# Mutating an antibody Fv against the flagellar protein FlgN

The binder covered a helical face of FlgN from Cytophagales, where arginines and glutamates lay among leucines and alanines, together with a proline-rich stretch near the C terminus. All structures and binding effects described here came from prediction, not measurement.

Target: MQPRPLPALQQLQQLHDQLLGLSAYLAADQQVMLRLCREAPAELTRLAGLGLTEGWRRQVRASQELLELACREAAQPQPQWQLVLSALKGALYPWAHLPPPRREPFNPVGPHF

Starting Fv: VH: EVQLVESGGGLVQPGGSLRLSCAASGFTLISHEMSWVRQAPGKGLEWVATISEDGGNTYYLDSVKGRFTISRDSSKNTLYLQMNSLRAEDTAVYYCAPEAYSKDDYWGQGTLVTVSS VL: DIQMTQSPSSLSASVGDRVTITCKASQNVYFNVAWYQQKPGKAPKTLIYLALILLTGVPSRFSGSGSGTDFTLTISSLQPEDFATYFCLQVYNYPATFGQGTKVEIK

The predicted pose of the binder on its target:
């Protein structure tokens, strides 16, 4: 039996899948990015609340930092949509291919010195 | 105001020992992962060791495992690097640095270790 | 271990030039890359973390891009104070590893 995926992790994977093939120059794709900026924070907050290992907590925090960048840039009068897309990918990509959480998945070092 | 001050460097012969200190003020060391990073004269940067915030995990560069010990004293808010069996290759400026998620930079000034006959 | 390969090792450029420094990771590090500036006789200064995010007080002419294995630091309009050596760092897994550095000289 495979372990039950966490609902928040499953949501983040679905949000990541919506990034596939997006263009920073298409208005319809920009609207998808805005929706992801609205929806992803709650799922990361749910993961942060699960009491995961140090490595998982650091990856959640790194994703939150990148998501904050994306959302702040998307709110500008003339957003750099390629930056928004890159930051959304950075925030969501780590969750797309992970198996259900174990205790030591990745990233033991931290975001920077 | 956050401040990190490294000390304890000096000249030592191969096979000798030194203990480096990193005194912190403006934040509590035990609340952060702490690392040592070194730079040989005219060379690049090299990570040396990390101690987790609870002290339960330590990690070392392979070439220093068994010779160096990272530790801290929470009552003195000080990080240490005990360096034994020193080699010429350990000659470097040693920096301490916390893990940071802030947009602020936390590097000390460094302390020079010279290992020479 | 994850190797970080920086290029070029050195470059000379004029004030106002666009400068690009690249760093390649030997395996996927996602966005877990930082960039540092170091001037002679000084401690390193953090410029960018998580590949994209500028530290407070870092001039906006600096930017980071990339993910996975390919990362770029860009200086959009080089200034005289940007003469320095630049390092990338991966912090995805132990041992944390720096690139070998890129020395930038101003003509």
């Amino acid at each position: 039996m495979q372990p039950r995926p966490l609902p928040a992790l499953q949501q983040l994977q679905q949000l990541h899948d919506q990034l596939l093939g997006l263009s920073a120059y298409l208005a319809a794709d920009q609207q998808v990015m805005l929706r992801l900026c609205r929806e992803a924070p709650a799922e990361l907050t749910r993961l942060a609340g699960l009491g995961l290992t140090e490595g998982w907590r650091r990856q959640v925090r790194a994703s939150q930092e990148l998501l904050e960048l994306a959302c702040r840039e998307a709110a500008q009068p003339q957003p750099q949509w390629q930056l928004v897309l890159s930051a959304l990918k950075g925030a969501l990509y780590p969750w797309a291919h992970l198996p259900p959480p174990r205790r030591e998945p990745f990233n033991p070092v931290g975001p920077h010195f | 105001e956050v401040q990190l001050v490294e000390s304890g460097g000096g000249l030592v012969q191969p096979g000798g020992s030194l203990r480096l200190s990193c005194a912190a003020s403006g934040f509590t060391l035990i609340s952060h992962e702490m690392s040592w990073v070194r730079q040989a004269p005219g060379k690049g940067l090299e990570w040396v060791a990390t101690i987790s915030e609870d002290g339960g995990n330590t990690y070392y560069l392979d070439s220093v495992k068994g010779r160096f010990t990272i530790s801290r004293d929470s009552s003195k808010n000080t990080l240490y690097l005990q360096m034994n069996s020193l080699r010429a290759e350990d000659t470097a400026v040693y920096y301490c640095a916390p893990e940071a998620y802030s947009k602020d930079d936390y590097w000390g000034q460094g302390t020079l270790v010279t290992v020479s006959s | 271990d994850i190797q970080m390969t920086q290029s070029p090792s050195s470059l000379s450029a004029s004030v106002g030039d666009r400068v690009t420094i690249t760093c390649k990771a030997s395996q996927n590090v996602y966005f877990n890359v930082a960039w540092y500036q170091q001037k002679p006789g000084k401690a390193p200064k953090t410029l960018i973390y998580l590949a994209l995010i500028l530290l407070t007080g870092v001039p906006s002419r600096f930017s980071g891009s990339g993910s996975g294995t390919d990362f770029t630091l860009t200086i959009s309009s080089l200034q005289p104070e940007d003469f320095a050596t630049y390092f990338c760092l991966q912090v995805y897994n132990y041992p944390a590893t720096f690139g070998q550095g890129t020395k930038v000289e101003i003509k």

Numbering is sequential along each chain. Binder residues are marked VH or VL, and unmarked residues belong to FlgN. Each design was compared with the parent, the best design up to that point.

1. VL Leu52Tyr + VL Val91Ser replaced a leucine resting on Leu66, Ser86 and Ala87 and a valine against Val109, Gly110 and Pro111. The mutant was predicted to bind far less avidly than the parent. No reliable pose emerged; tyrosine may have been too bulky, or serine too small and polar.

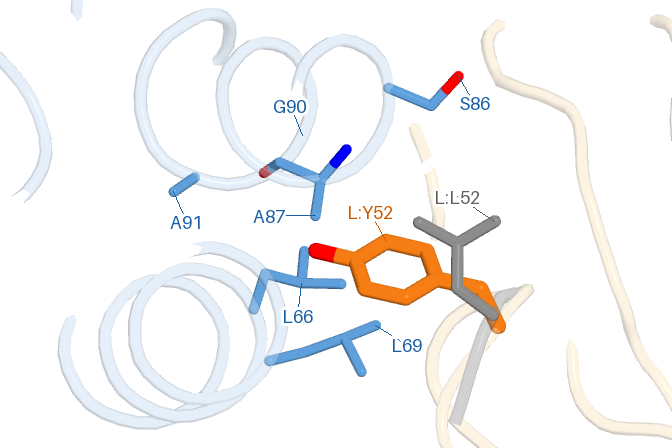
VL Leu52Tyr on the parent's pose near Leu66, Ser86 and Ala87, with the old side chain gray, the new one orange and target residues blue. Each close-up shows one of several predicted models, with close polar atoms joined by dashes; only those that persist from model to model count as bonds in the text.

2. VL Tyr30Glu + VL Tyr49Ala removed two rings: the first lay against Tyr93, while the second hydrogen-bonded to Glu65 and touched His112. Modelled binding was much worse. The complex could not be placed with confidence, plausibly because neither replacement offered an aromatic surface.

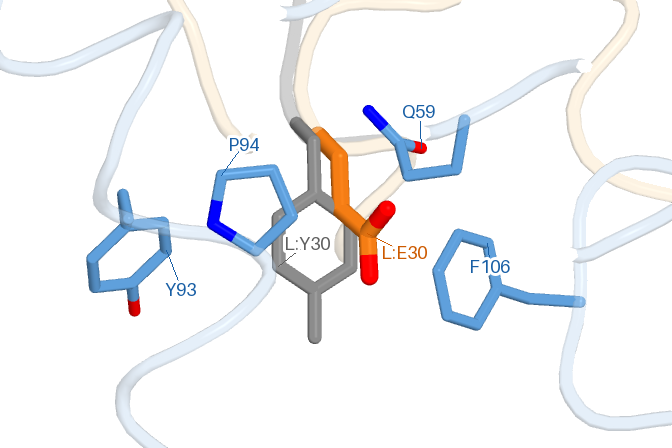
VL Tyr30Glu on the parent's pose, near Tyr93 and Pro94.

3. VH Tyr101Ile + VL Tyr49Leu changed a tyrosine lying against Arg58, Arg61 and Pro111, along with the partner of Glu65. The computed verdict was strongly detrimental, and the pose was uncertain. Both replacements stayed hydrophobic, but leucine could not have supplied the hydrogen bond to Glu65.

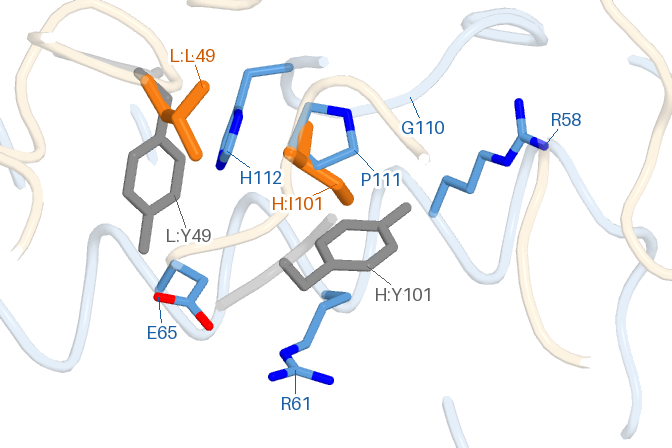
VH Tyr101Ile + VL Tyr49Leu on the parent's pose, near Arg58, Arg61 and Glu65.

4. VL Tyr49Asn + VL Leu55Gln altered the same Glu65 partner and a leucine that grazed His112. The pair yielded a far looser predicted binder, with no dependable pose. Asparagine can donate hydrogen bonds, but may have been too short to stand in for tyrosine.

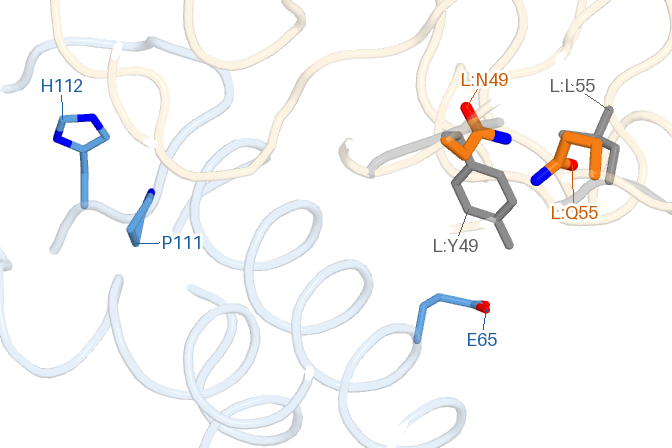
VL Tyr49Asn + VL Leu55Gln, with Glu65, Pro111 and His112.

5. VH Glu53Asp + VL Phe31Asn shortened an acid close to Glu54 and replaced a ring lying on Leu66 and Gly90. This design was expected to grip FlgN far more tightly and became the parent. VH Asp53 made no steady contact, while VL Asn31 still touched Leu66. Reduced repulsion from Glu54 may have helped, though the two effects could not be separated.

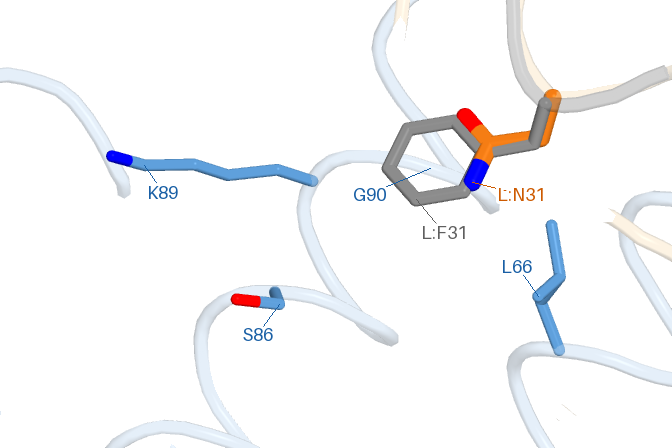
VL Phe31Asn, with Leu66 and Gly90.

6. VH Gly55Arg + VL Val91Asp changed a glycine without steady contacts and the valine against Val109 to Pro111, which also had a backbone hydrogen bond to Val109. The mutant was predicted to bind more avidly, and both mutations were kept. VL Asp91 formed a salt bridge and a backbone hydrogen bond with Arg58, a plausible source of the gain. VH Arg55 lay against Arg57 despite their like charges. Elsewhere, VH Tyr101 gained a hydrogen bond to Arg58, and VL Asn32 one to Gln59.

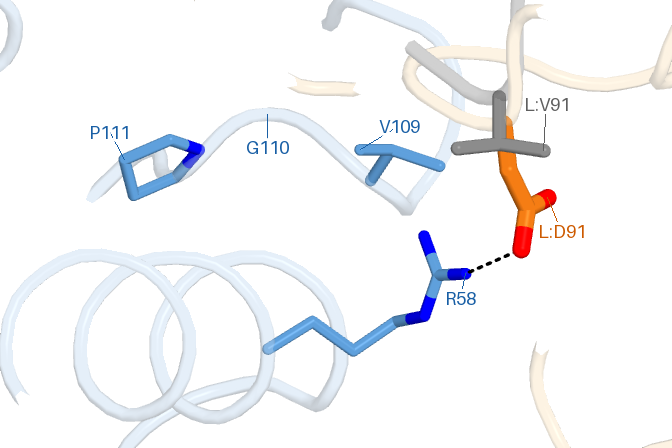
VL Val91Asp, with Arg58, Val109, Gly110 and Pro111.

7. VH Arg55Gly + VL Tyr30Met removed the arginine beside Arg57 and a ring on Tyr93 and Pro94. Modelled binding was much worse than the parent's. Methionine kept both neighbours whereas glycine made no steady contact, suggesting that the arginine's packing had been useful.

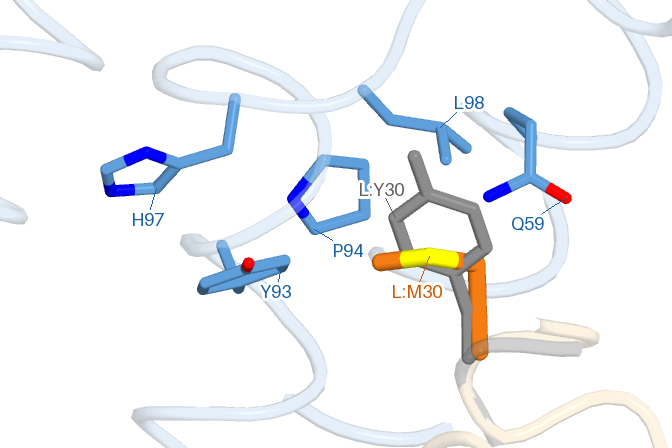
VL Tyr30Met, with Tyr93 and Pro94.

8. VL Tyr30Phe + VL Leu52Phe took the hydroxyl off that same ring and enlarged the leucine on Leu66, Ser86 and Ala87. The computed verdict was strongly detrimental, with no trustworthy pose. As in design 1, a ring at VL 52 may have crowded the helices.

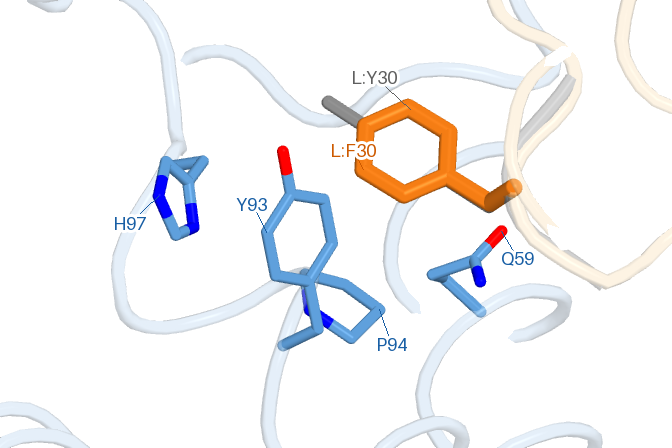
VL Tyr30Phe on the parent's pose, near Tyr93 and Pro94.

9. VH Tyr101His + VL Leu50Gln replaced a tyrosine hydrogen-bonded to Arg58 and a leucine against Ala62, Glu65 and Leu66. The result was a looser predicted binder in a shifted pose. Histidine touched Arg61 and bonded to Glu65, while VL Tyr49 lost its own bond to that glutamate. Glutamine still met Ala62 and Leu66, but its amide probably suited them less well.

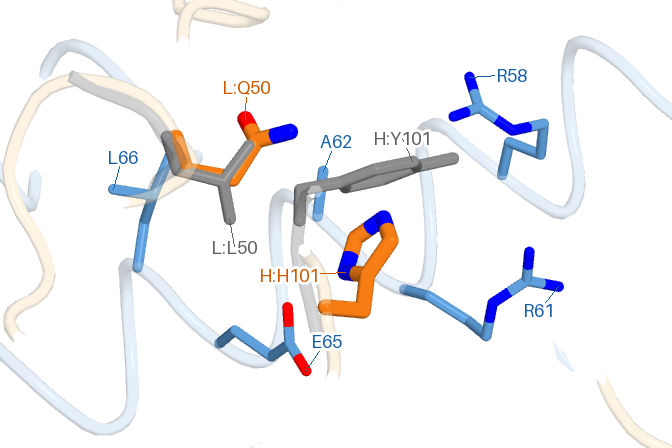
VH Tyr101His + VL Leu50Gln, with Arg58, Arg61, Ala62, Glu65 and Leu66.

10. VH Tyr101Leu + VL Asn93Asp changed the same Arg58 partner and an asparagine that brushed Val109. The design was expected to grip about as tightly as the parent, which was retained. The pose moved, with leucine still against Arg58 and aspartate only skimming Arg102 and Arg103. The tyrosine's hydrogen bond therefore seemed dispensable here.

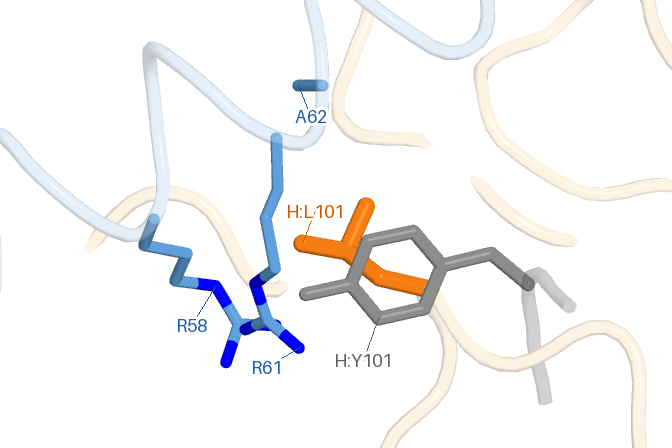
VH Tyr101Leu, with Arg58, Arg61 and Ala62.

11. VH Arg55Lys + VL Asn31Asp altered the residues lying against Arg57 and Leu66, respectively. The mutant was predicted to bind far less avidly, and no convincing pose was found. Lysine lacks arginine's flat guanidinium group, and aspartate would put a charge beside a leucine; either could have mattered.

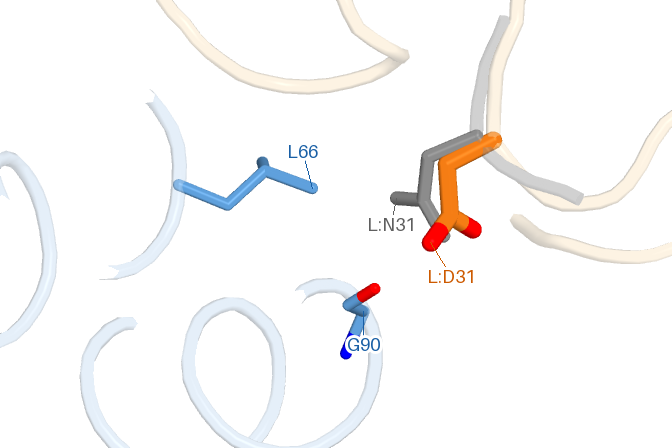
VL Asn31Asp on the parent's pose, near Leu66 and Gly90.

12. VL Tyr49His + VL Tyr92Arg replaced the Glu65 partner and a tyrosine in glancing contact with Gln59, Val109 and Gly110. Modelled binding was about as good as before, and the parent stayed. Histidine preserved the bond to Glu65, suggesting that another polar ring could serve. Arginine bonded to Gln59 as VL Asn32 let go of it, perhaps an even exchange.

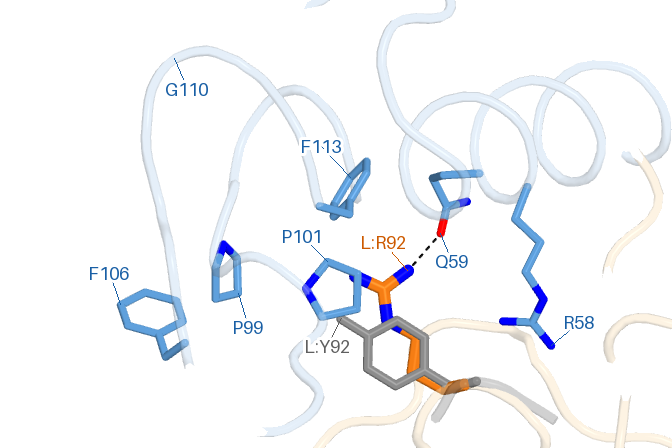
VL Tyr92Arg, with Arg58 and Gln59.

13. VL Leu52Val + VL Tyr94Phe shortened the leucine on Leu66, Ser86 and Ala87 and altered a ring that scarcely reached Glu54 and Arg58. The computed verdict was strongly detrimental. In a shifted pose, phenylalanine met Arg103 and VH Glu33 gained a salt bridge to it. Valine only grazed Leu66, Leu83 and Ser86, so lost packing may have outweighed those additions.

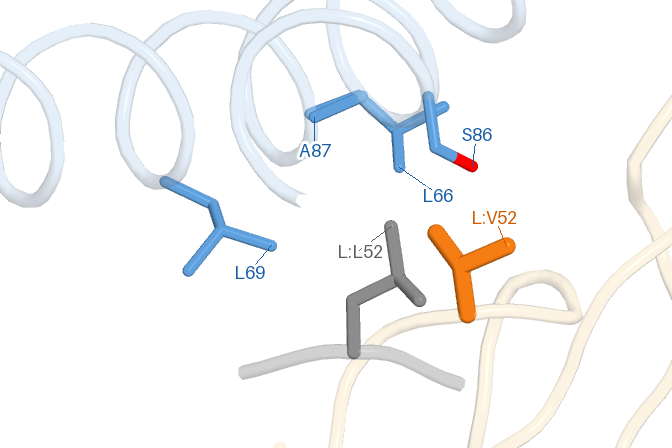
VL Leu52Val, with Leu66, Ser86 and Ala87.

14. VL Tyr30Met + VL Asn32Tyr changed the ring on Tyr93 and Pro94 and the asparagine bonded to Gln59. Together they yielded a tighter predicted binder, which became the parent. The pose shifted, placing methionine on Pro94 and Pro99. The new tyrosine kept the Gln59 bond and lay against Arg58, Gln59 and Ala62. This broader packing may have repaid the loss of two links to Arg58, the VH Glu33 salt bridge and the VH Tyr101 hydrogen bond.

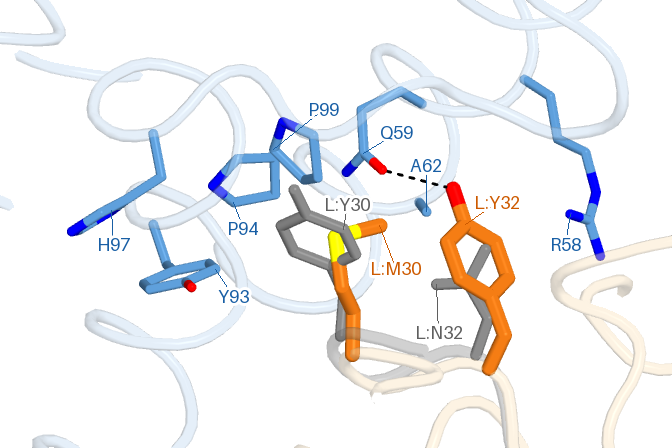
VL Tyr30Met + VL Asn32Tyr, with Arg58, Gln59, Ala62, Pro94 and Pro99.

15. VL Tyr49Leu + VL Tyr94His replaced the Glu65 partner and a tyrosine that now bonded to Arg102 and lay against it and Arg103. The design was expected to grip far more loosely, and its pose was unresolved. Leucine again could not bond to Glu65, and histidine may have fallen short of Arg102.

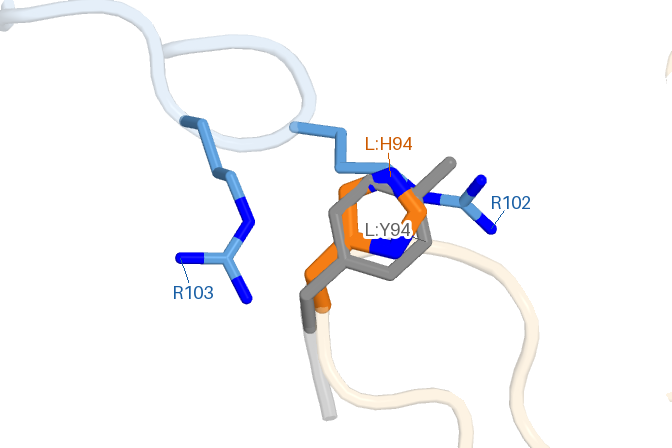
VL Tyr94His on the parent's pose, near Arg102 and Arg103.

16. VL Tyr32Ile + VL Ile53Val changed the ring on Arg58, Gln59 and Ala62 and an isoleucine against Glu65, Leu66 and Leu69. The mutant was predicted to bind far less avidly, without a credible pose. Both side chains shrank, probably costing packing, and isoleucine could not replace the Gln59 hydrogen bond.

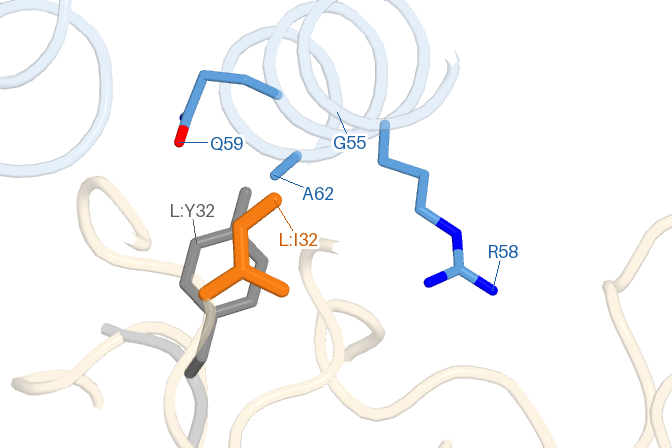
VL Tyr32Ile on the parent's pose, near Arg58, Gln59 and Ala62.

Design 14 was the best overall, with a confidently modelled interface and far stronger predicted binding than the start. It carried VH Glu53Asp + VH Gly55Arg + VL Tyr30Met + VL Phe31Asn + VL Asn32Tyr + VL Val91Asp.

Final Fv: VH: EVQLVESGGGLVQPGGSLRLSCAASGFTLISHEMSWVRQAPGKGLEWVATISDDRGNTYYLDSVKGRFTISRDSSKNTLYLQMNSLRAEDTAVYYCAPEAYSKDDYWGQGTLVTVSS VL: DIQMTQSPSSLSASVGDRVTITCKASQNVMNYVAWYQQKPGKAPKTLIYLALILLTGVPSRFSGSGSGTDFTLTISSLQPEDFATYFCLQDYNYPATFGQGTKVEIK

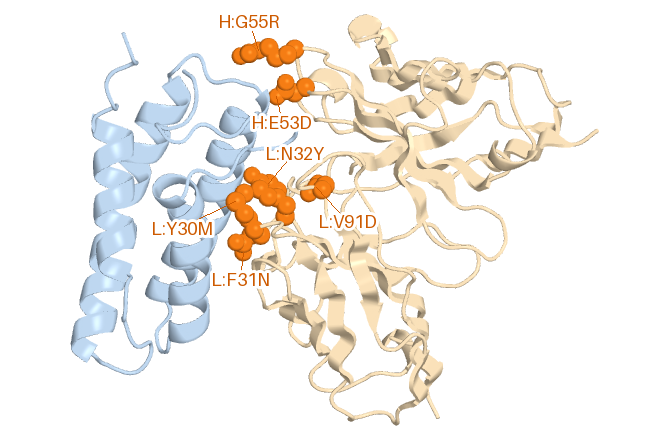
The final complex, with FlgN pale blue, the Fv pale orange and side chains that differ from the start as orange spheres.

Because mutations came in pairs, the preferences of single positions remained inferences. On the charged part of this surface, the predictions favored an acid at VL 91 bridging Arg58 and Arg102, a short acid at VH 53 that ended up paired with Arg61, and arginine at VH 55 against Arg57. They favored rings able to hydrogen-bond: tyrosine at VL 32 for Gln59, tyrosine at VL 94 for Arg102, and tyrosine or histidine at VL 49 for Glu65. Around Leu66, they favored leucines at VL 50 and 52, isoleucine at VL 53 and a neutral asparagine at VL 31, with methionine at VL 30 on the nearby prolines. They argued against non-aromatic residues at VL 49, a ring or a shorter side chain at VL 52, and glutamine at VL 50 or aspartate at VL 31 beside Leu66.